# Side-chain changes in a minibinder against dihydrofolate reductase

The target is dihydrofolate reductase from Bacteroidia.

Target sequence: MHISIIVVIDKKGGIGFSGDQLAYISGDLKRFKQLTTGHPIVMGRKTYESLPNGALPNRRNIVLTRNPQLTCNGCEMARTIEDVLDKCRKEQELFVIGGGEVYDIFMPVATRIYFTHIHHKFDDVDTWFPEIKRDDWNSVMMEGPFTDPKTNLQFSYETVERK

Starting minibinder, 91 residues: EETLQEVMEMLDTAFDLFSIEKLLDFAPFVREVVEEAAGRAPREEREAAYDQAEDIIERVRRRGDTSRRGRRVIEILEEIAEIALSARGRQ

Folding the sequences together gives this model.
């Protein structure tokens, strides 16, 4: 099974500010759906609560939280990373979709990272992606640069796999 | 140059992820892109886009948001569905 992190990241490793993603890239919305549909996704409580319609359709939704009173319609609850991995034993690929704490928890076991690199340094950032040692990872795909027609931000896609 | 199917997948994902305020900001952009893509699309793709827009509208209604902003999102989605279906594209 691949444990795949999917993340939108700026030039300095920033991923969020005030509970929101730094930017929304139009083309990335389509890519996110294409990659994750038909696969389990795992997220933290804050990420789940940010979803205006709750669980994402056509995907097995897993919420990782220690709160035993948290419930979600259309989701599976997990209390530990081991619980998540056990629930996904027969899956081909598990997507870790955030937030920052969940990225930290899954980084030691992640085998793949799908990056959307925004070619900009945002001023307001309070959440960062965990530092990775590039020597431990192979870049296996690179696409771009592209320009987002809505925001005019430049961006690229990169996929890395753990050596 | 995005296909109509790709544009509708972008909208579907935006709807799943965006607050009402972000959707209102994003929707005029999508309307323009749908119009352009539908003008190049075969009839089958235009009909599928209409059906997908209707599915998104149903999800908005099940959300239960009766605010002015929620109603405005539905109006824009209805415009997108009509643009997709009525555009003069390929046979």
């Amino acid at each position: 099974m691949h444990i795949s992190i999917i993340v939108v990241i700026d030039k300095k490793g920033g991923i969020g500010f005030s509970g929101d993603q730094l930017a929304y890239i139009s083309g990335d919305l389509k890519r996110f759906k294409q990659l994750t549909t038909g696969h389990p996704i795992v997220m933290g409580r804050k990420t789940y609560e940010s979803l205006p319609n709750g669980a994402l359709p056509n995907r097995r939704n897993i919420v990782l939280t220690r709160n035993p009173q948290l419930t979600c319609n259309g989701c599976e609850m997990a209390r530990t990373i081991e619980d998540v991995l056990d629930k996904c034993r027969k899956e081909q690929e598990l997507f870790v979709i955030g937030g920052g704490e969940v990225y930290d928890i899954f980084m030691p076991v992640a085998t793949r990272i799908y990056f959307t690199h925004i070619h900009h340094k945002f001023d307001d950032v309070d959440t960062w992606f965990p530092e990775i040692k590039r020597d431990d990872w192979n870049s296996v795909m690179m696409e771009g640069p592209f320009t987002d027609p809505k925001t005019n931000l430049q961006f690229s896609y990169e996929t890395v796999e753990r050596k | 140059e995005e296909t109509l199917q790709e544009v509708m997948e972008m909208l579907d994902t935006a709807f799943d992820l965006f607050s009402i305020e972000k959707l209102l900001d994003f929707a005029p952009f999508v309307r323009e892109v749908v119009e352009e893509a539908a003008g190049r699309a075969p009839r089958e793709e235009r009909e599928a886009a209409y059906d997908q827009a209707e599915d998104i509208i149903e999800r908005v209604r099940r959300r239960g948001d009766t605010s002015r902003r929620g109603r405005r999102v539905i109006e824009i989605l209805e415009e997108i569905a009509e643009i997709a279906l009525s555009a003069r594209g390929r046979q």

Every structure and outcome here is predicted by computer, with nothing measured in the lab.

## Helix 1 and the loop that follows it

The first mutant carries Glu9Asp, and computed binding goes up. In the binder's helix 1, Glu9 only rests against target Lys33, whereas Asp9 also forms a salt bridge with it. Aspartate is one methylene shorter, which probably places the carboxylate better for pairing with the lysine. This mutant becomes the template, the best design so far, on which further changes are made and judged.

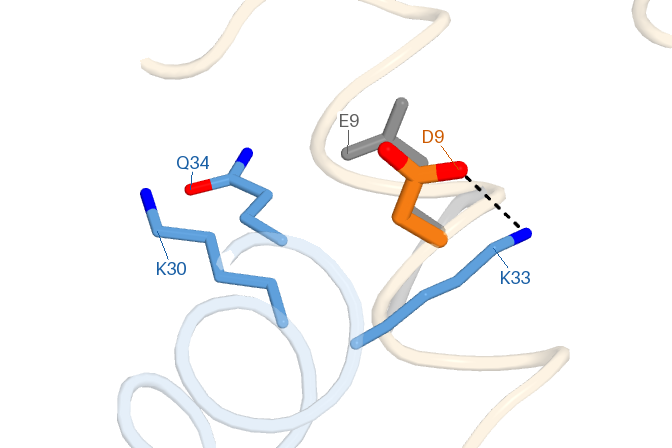
Glu9Asp beside target Lys30, Lys33 and Gln34, with the old side chain in gray, the new one in orange and the target's residues in blue. Here and below, any dashes link polar atoms that lie close in one sampled model; some don't hold up in repeat predictions, and the text doesn't count them.

Asp16Ser is predicted to diminish binding greatly. Asp16, farther along helix 1, lies against target Leu56 and Pro57 and pairs its charge with target Arg59. The mutant cannot be placed reliably on the target, so it is unclear whether losing that salt bridge is the cause. The template keeps Asp16.

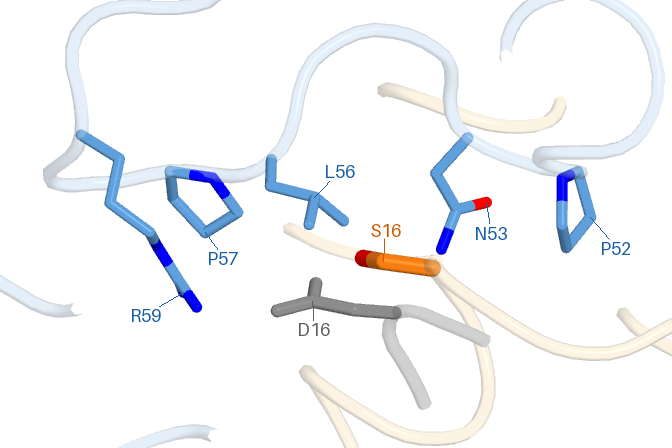
Asp16Ser, shown with target Asn53, Leu56, Pro57 and Arg59.

With Phe18Met, computed binding goes up sharply. Phe18, in the loop after helix 1, touches target Tyr24 and Leu29, while Met18 keeps only Tyr24. No added contact explains the gain, but a flexible hydrophobic chain may fit here more easily than a rigid ring. Met18 joins the template.

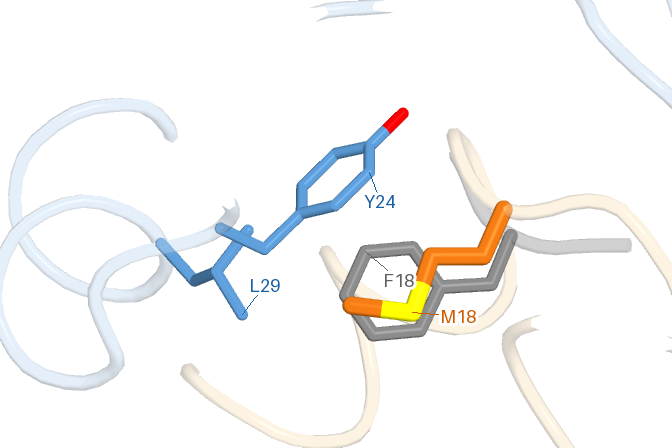
Phe18Met next to target Tyr24 and Leu29.

## Helix 3 and the margins of the interface

Asp51Arg leaves computed binding about where it was. Neither side chain at this helix 3 position makes a lasting contact with the target, which probably explains why reversing the charge matters so little. Elsewhere, binder Arg63 moves its hydrogen bond from target Asn53 to the backbone of target Pro52. The change is not kept.

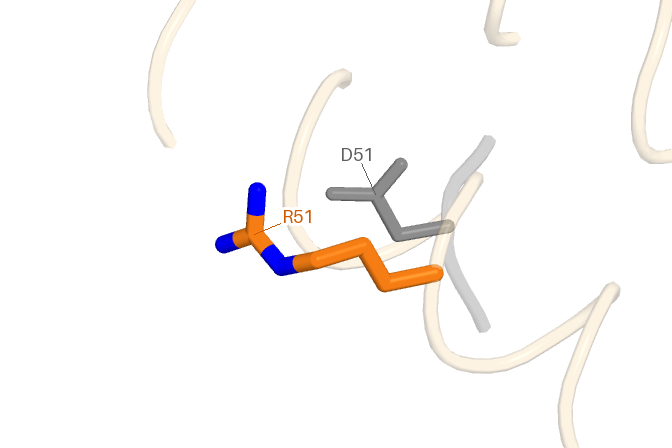
Asp51Arg, with no target residue near enough to draw.

The next mutant combines Ala14Gln and Arg59Lys, and computed binding goes down steeply. In the template, Ala14 of helix 1 just grazes target Leu29, and the binder's own Arg59, in helix 3, brushes target Asn53 and Pro57. No dependable arrangement emerges for the mutant complex. Glutamine might crowd a spot that suits a small side chain, but the two effects cannot be separated, and both changes are dropped.

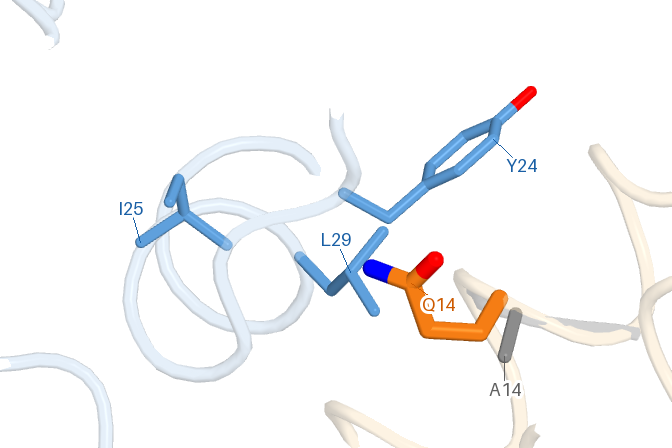
Ala14Gln, with the mutant laid onto the template's pose, near target Tyr24, Ile25 and Leu29.

## Facing target Lys30, Lys33 and Gln34

Together, Glu6Asp and Val30Ala are predicted to boost binding. Glu6, early in helix 1, leans on target Lys30 and forms a salt bridge with it. Asp6 stays against that lysine but trades the bridge for a hydrogen bond to target Gln34. Binder position 30, in helix 2, has no steady partner on the target before or after.

Binder Met10 now reaches target Lys30, binder Phe26 leaves target Lys150, and binder Asp16 swaps its salt bridge to target Arg59 for a hydrogen bond to target Asn53. Neither change can take the credit alone, and both enter the template.

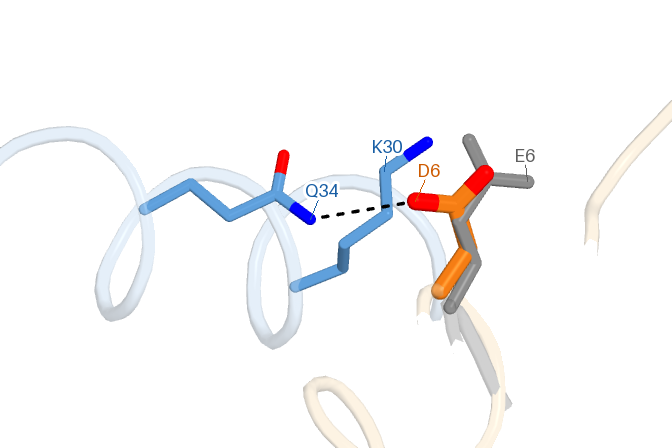
Glu6Asp alongside target Lys30 and Gln34.

Computed binding goes down when Asp9Glu is paired with Gln52Arg. Glu9 keeps the hydrogen bond that Asp9 makes to target Gln34, but loses the contact with target Lys30 and the salt bridge to target Lys33. In helix 3, Gln52 hardly meets that same Lys33, whereas Arg52 brings a like charge close to it.

Among other shifts, binder Asp6 loses its hydrogen bond and binder Thr13 slips off target Phe32. The result agrees with the earlier preference for aspartate at position 9, though repulsion from Arg52 may contribute. The template stays as it is.

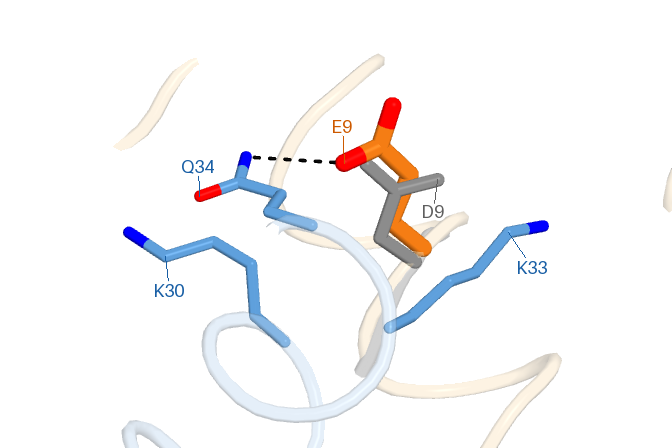
Asp9Glu facing target Lys30, Lys33 and Gln34.

## Along the target loop around Asn53

Phe15Leu has little effect on computed binding. Phe15, in helix 1, hydrogen bonds to target Asn53 through its backbone, while Leu15 only skims target Pro52 and Asn53. New contacts may offset that loss: the backbone of binder Arg59 bonds to target Asn53, and binder Asp16 turns from that asparagine back to target Arg59. Leucine is not carried forward.

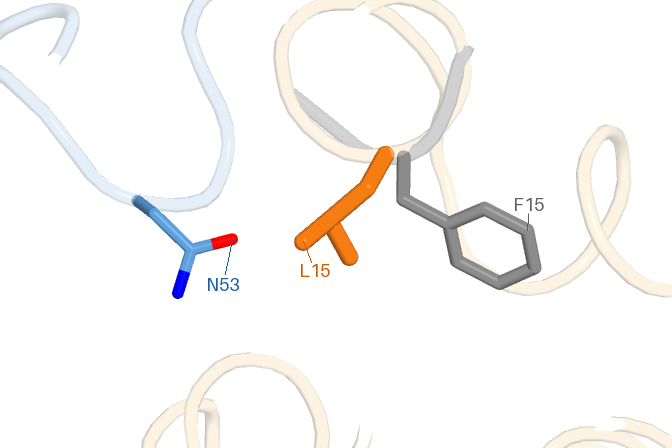
Phe15Leu near target Asn53.

With Gln52Asp and Arg63Leu, both in helix 3, predicted binding holds about level. Asp52 loses the faint touch that Gln52 has with target Lys33 and forms no salt bridge in its place. Leu63 lies against target Pro52 and Asn53 as Arg63 does, but cannot make the arginine's hydrogen bond to Asn53. That bond seems dispensable here, perhaps because binder Asp16 regains its salt bridge. Neither change is adopted.

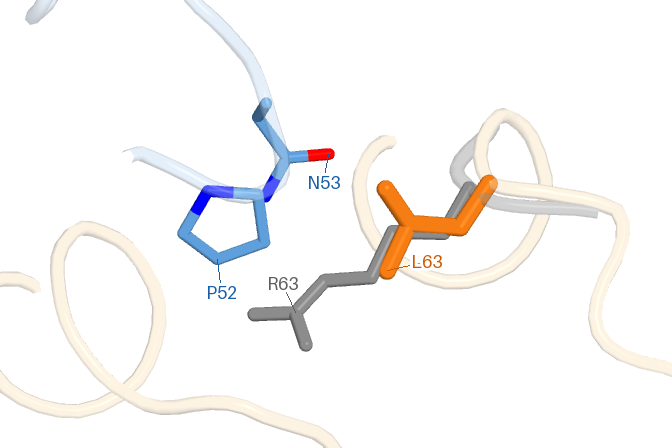
Arg63Leu beside target Pro52 and Asn53.

## Helices 1 and 2, and target Pro149 and Lys150

A mutant bearing Asp16Ala and Phe29Leu is predicted to diminish binding severely. Asp16 hydrogen bonds to target Asn53 and rests on target Leu56, whereas Ala16 makes only glancing contact with that loop. In helix 2, Phe29 covers target Pro149 and Lys150, but Leu29 reaches only the lysine. Aromatic rings stack well on proline, so losing the ring could matter, although either change may be responsible. The template retains both original residues.

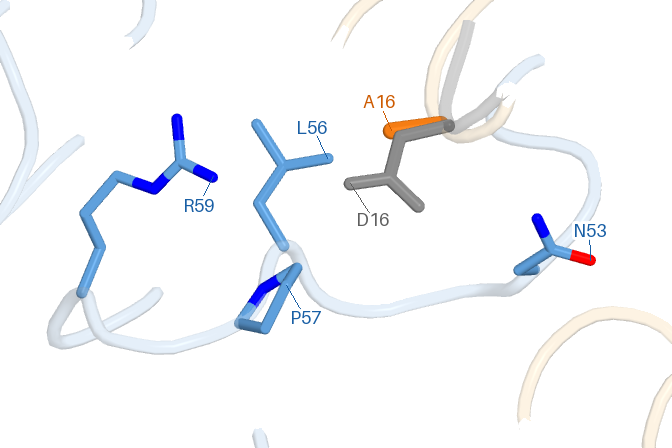
Asp16Ala with target Asn53, Leu56, Pro57 and Arg59.

Asp6Thr with Phe29Trp gives about the same computed binding as the template. Thr6 still touches target Lys30 but lacks the hydrogen bond to target Gln34. Trp29 preserves the contacts with target Pro149 and Lys150 and extends to target Ser26, while binder Met10 loses touch with target Lys30. A larger ring appears to fit, though a gain at one position could mask a loss at the other. The pair is set aside.

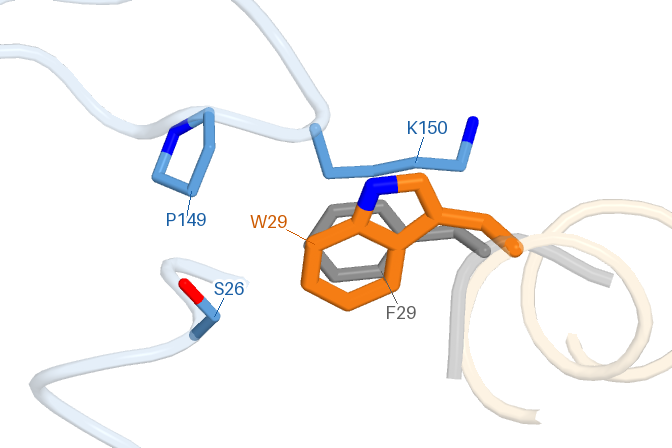
Phe29Trp among target Ser26, Pro149 and Lys150.

Combining Met10Gly with Phe29His sends computed binding far down. Met10 spreads across target Ser26, Leu29 and Lys30, all of which Gly10 scarcely reaches. Glycine removes a hydrophobic side chain and also tends to destabilize helices. His29 keeps target Lys150 but loses Pro149, as Leu29 does in the earlier binder mutant, and binder Thr13 parts from target Phe32. Either change could account for the drop, and neither is kept.

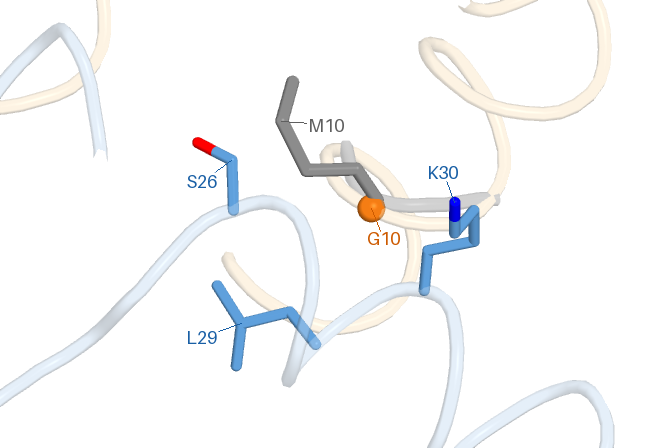
Met10Gly opposite target Ser26, Leu29 and Lys30.

## The middle and far end of helix 1

Asp9Leu and Asp16Leu, made together, are predicted to diminish binding. Leu9 sits against target Lys30, Lys33 and Gln34, but cannot supply the aspartate's salt bridge or hydrogen bond. Leu16 touches target Leu56 and Pro57 and gives up the hydrogen bond to target Asn53. Binder Asp6, Asp12 and Thr13 lose contacts too. Nonpolar contact seems a poor substitute for the polar network around position 9, though this mutant does not isolate it. Both aspartates stay in the template.

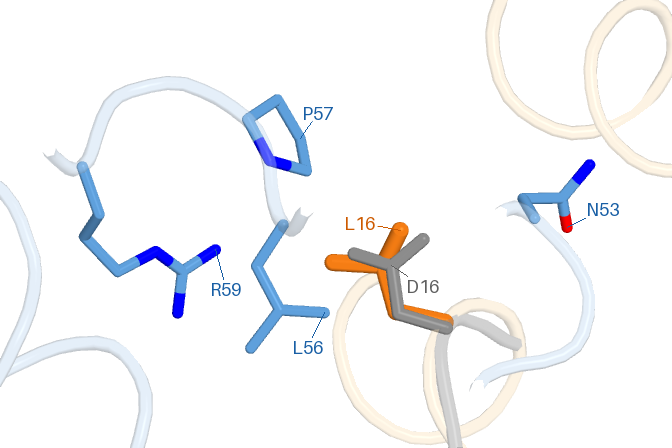
Asp16Leu near target Asn53, Leu56, Pro57 and Arg59.

Phe15Ala makes computed binding go up. Ala15 keeps the hydrogen bond to target Asn53, which comes from the binder's backbone and needs no ring. Binder Asp16 adds the salt bridge to target Arg59 while holding on to target Asn53, although binder Asp12 loses its salt bridge to target Lys33. Alanine is small and favors helices, so it may let this end of helix 1 settle in a way that the bulkier phenylalanine and leucine do not. The template takes on Ala15.

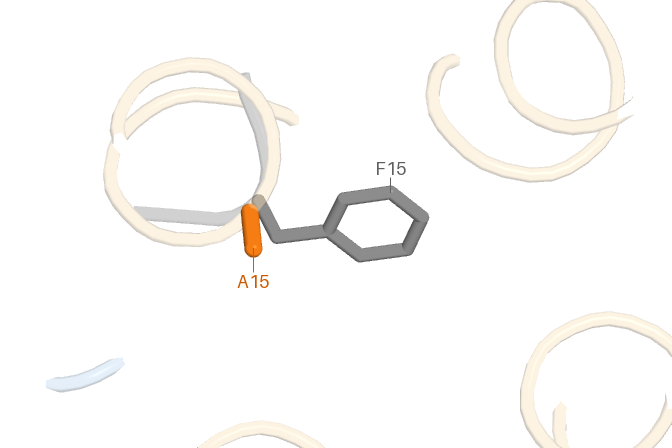
Phe15Ala, with no target residue close enough to be shown.

For Asp9Arg, computed binding goes down by a wide margin. Arg9 still lies against target Lys33 and Gln34, but the salt bridge, the hydrogen bond and the contact with target Lys30 are gone. Binder Asp6 and Asp16 also lose hydrogen bonds, and a restored bridge from binder Asp12 to target Lys33 does not make up the difference. A positive charge beside two target lysines is the likely problem, so Asp9 remains.

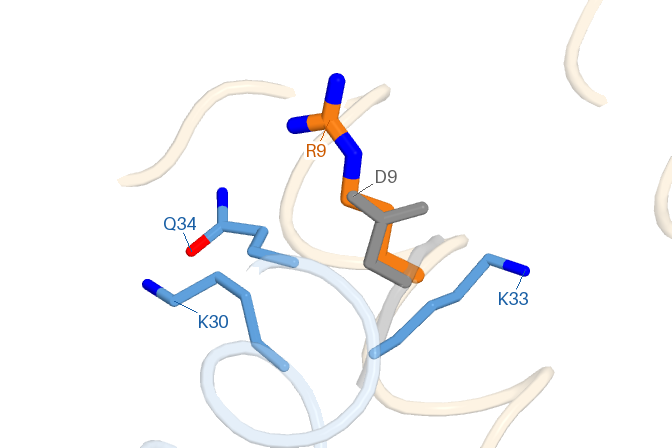
Asp9Arg next to target Lys30, Lys33 and Gln34.

Asp16Ala, this time alone, leaves predicted binding essentially unchanged. Ala16 gives up the hydrogen bond to target Asn53 and the salt bridge to target Arg59, and only brushes target Leu51, Pro52 and Leu56. The backbone of binder Arg59 bonds to target Asn53 in place of binder Ala15. The change is not kept.

In this template, then, the aspartate's contacts appear dispensable. That casts suspicion on Phe29Leu in the earlier double mutant, although that template still has Phe15. The large loss with Asp16Ser might reflect its different template or serine's weaker preference for helices.

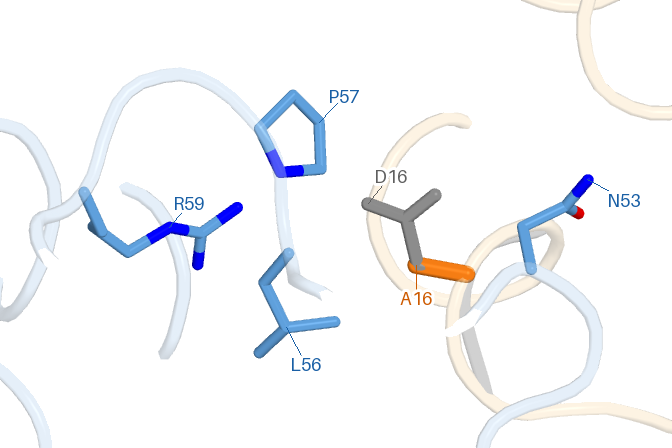
Asp16Ala, shown against target Asn53, Leu56, Pro57 and Arg59.

## The whole interface

The best design overall is the template carrying Glu6Asp, Glu9Asp, Phe15Ala, Phe18Met and Val30Ala. Its computed binding is far above that of the starting design, and its interface is predicted with confidence.

Final sequence: EETLQDVMDMLDTAADLMSIEKLLDFAPFAREVVEEAAGRAPREEREAAYDQAEDIIERVRRRGDTSRRGRRVIEILEEIAEIALSARGRQ

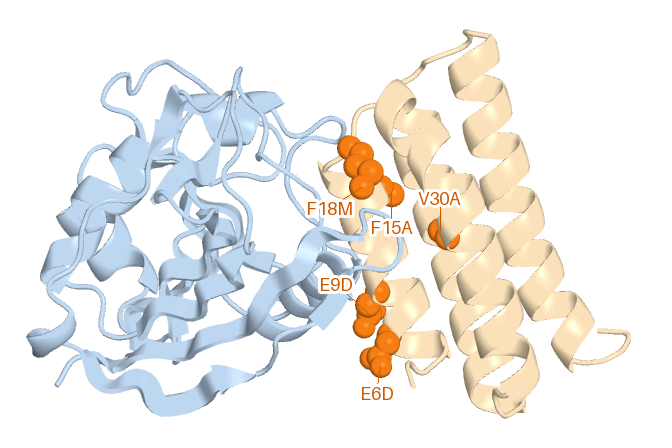
The whole final complex, with the target in pale blue, the binder in pale orange and the side chains that differ from the start as orange spheres.

The predictions favor short acidic side chains facing target Lys30, Lys33 and Gln34. Aspartate at binder position 9 is the clearest case, while the support for Asp6 comes from a paired change. Beside this polar patch they favor nonpolar contact, with binder Met10 and Thr13 over target Leu29, and methionine rather than phenylalanine at position 18 against target Tyr24. On helix 2, phenylalanine or tryptophan at position 29 covers target Pro149 and Lys150. Binder Lys22 and Asp25 pair with target Asp20 and Lys150 respectively, though no mutant tests them.

Near target Asn53, the predictions prefer alanine at binder position 15 and, with that in place, accept aspartate or alanine at 16. They are largely indifferent to the changes tried at positions 51 and 63. The clearest things to avoid are arginine at 9 and serine at 16. On the less certain evidence of paired changes, the predictions also disfavor glycine at 10, glutamine at 14 with lysine at 59, leucines at 9 and 16, leucine or histidine at 29, and arginine at 52 beside target Lys33.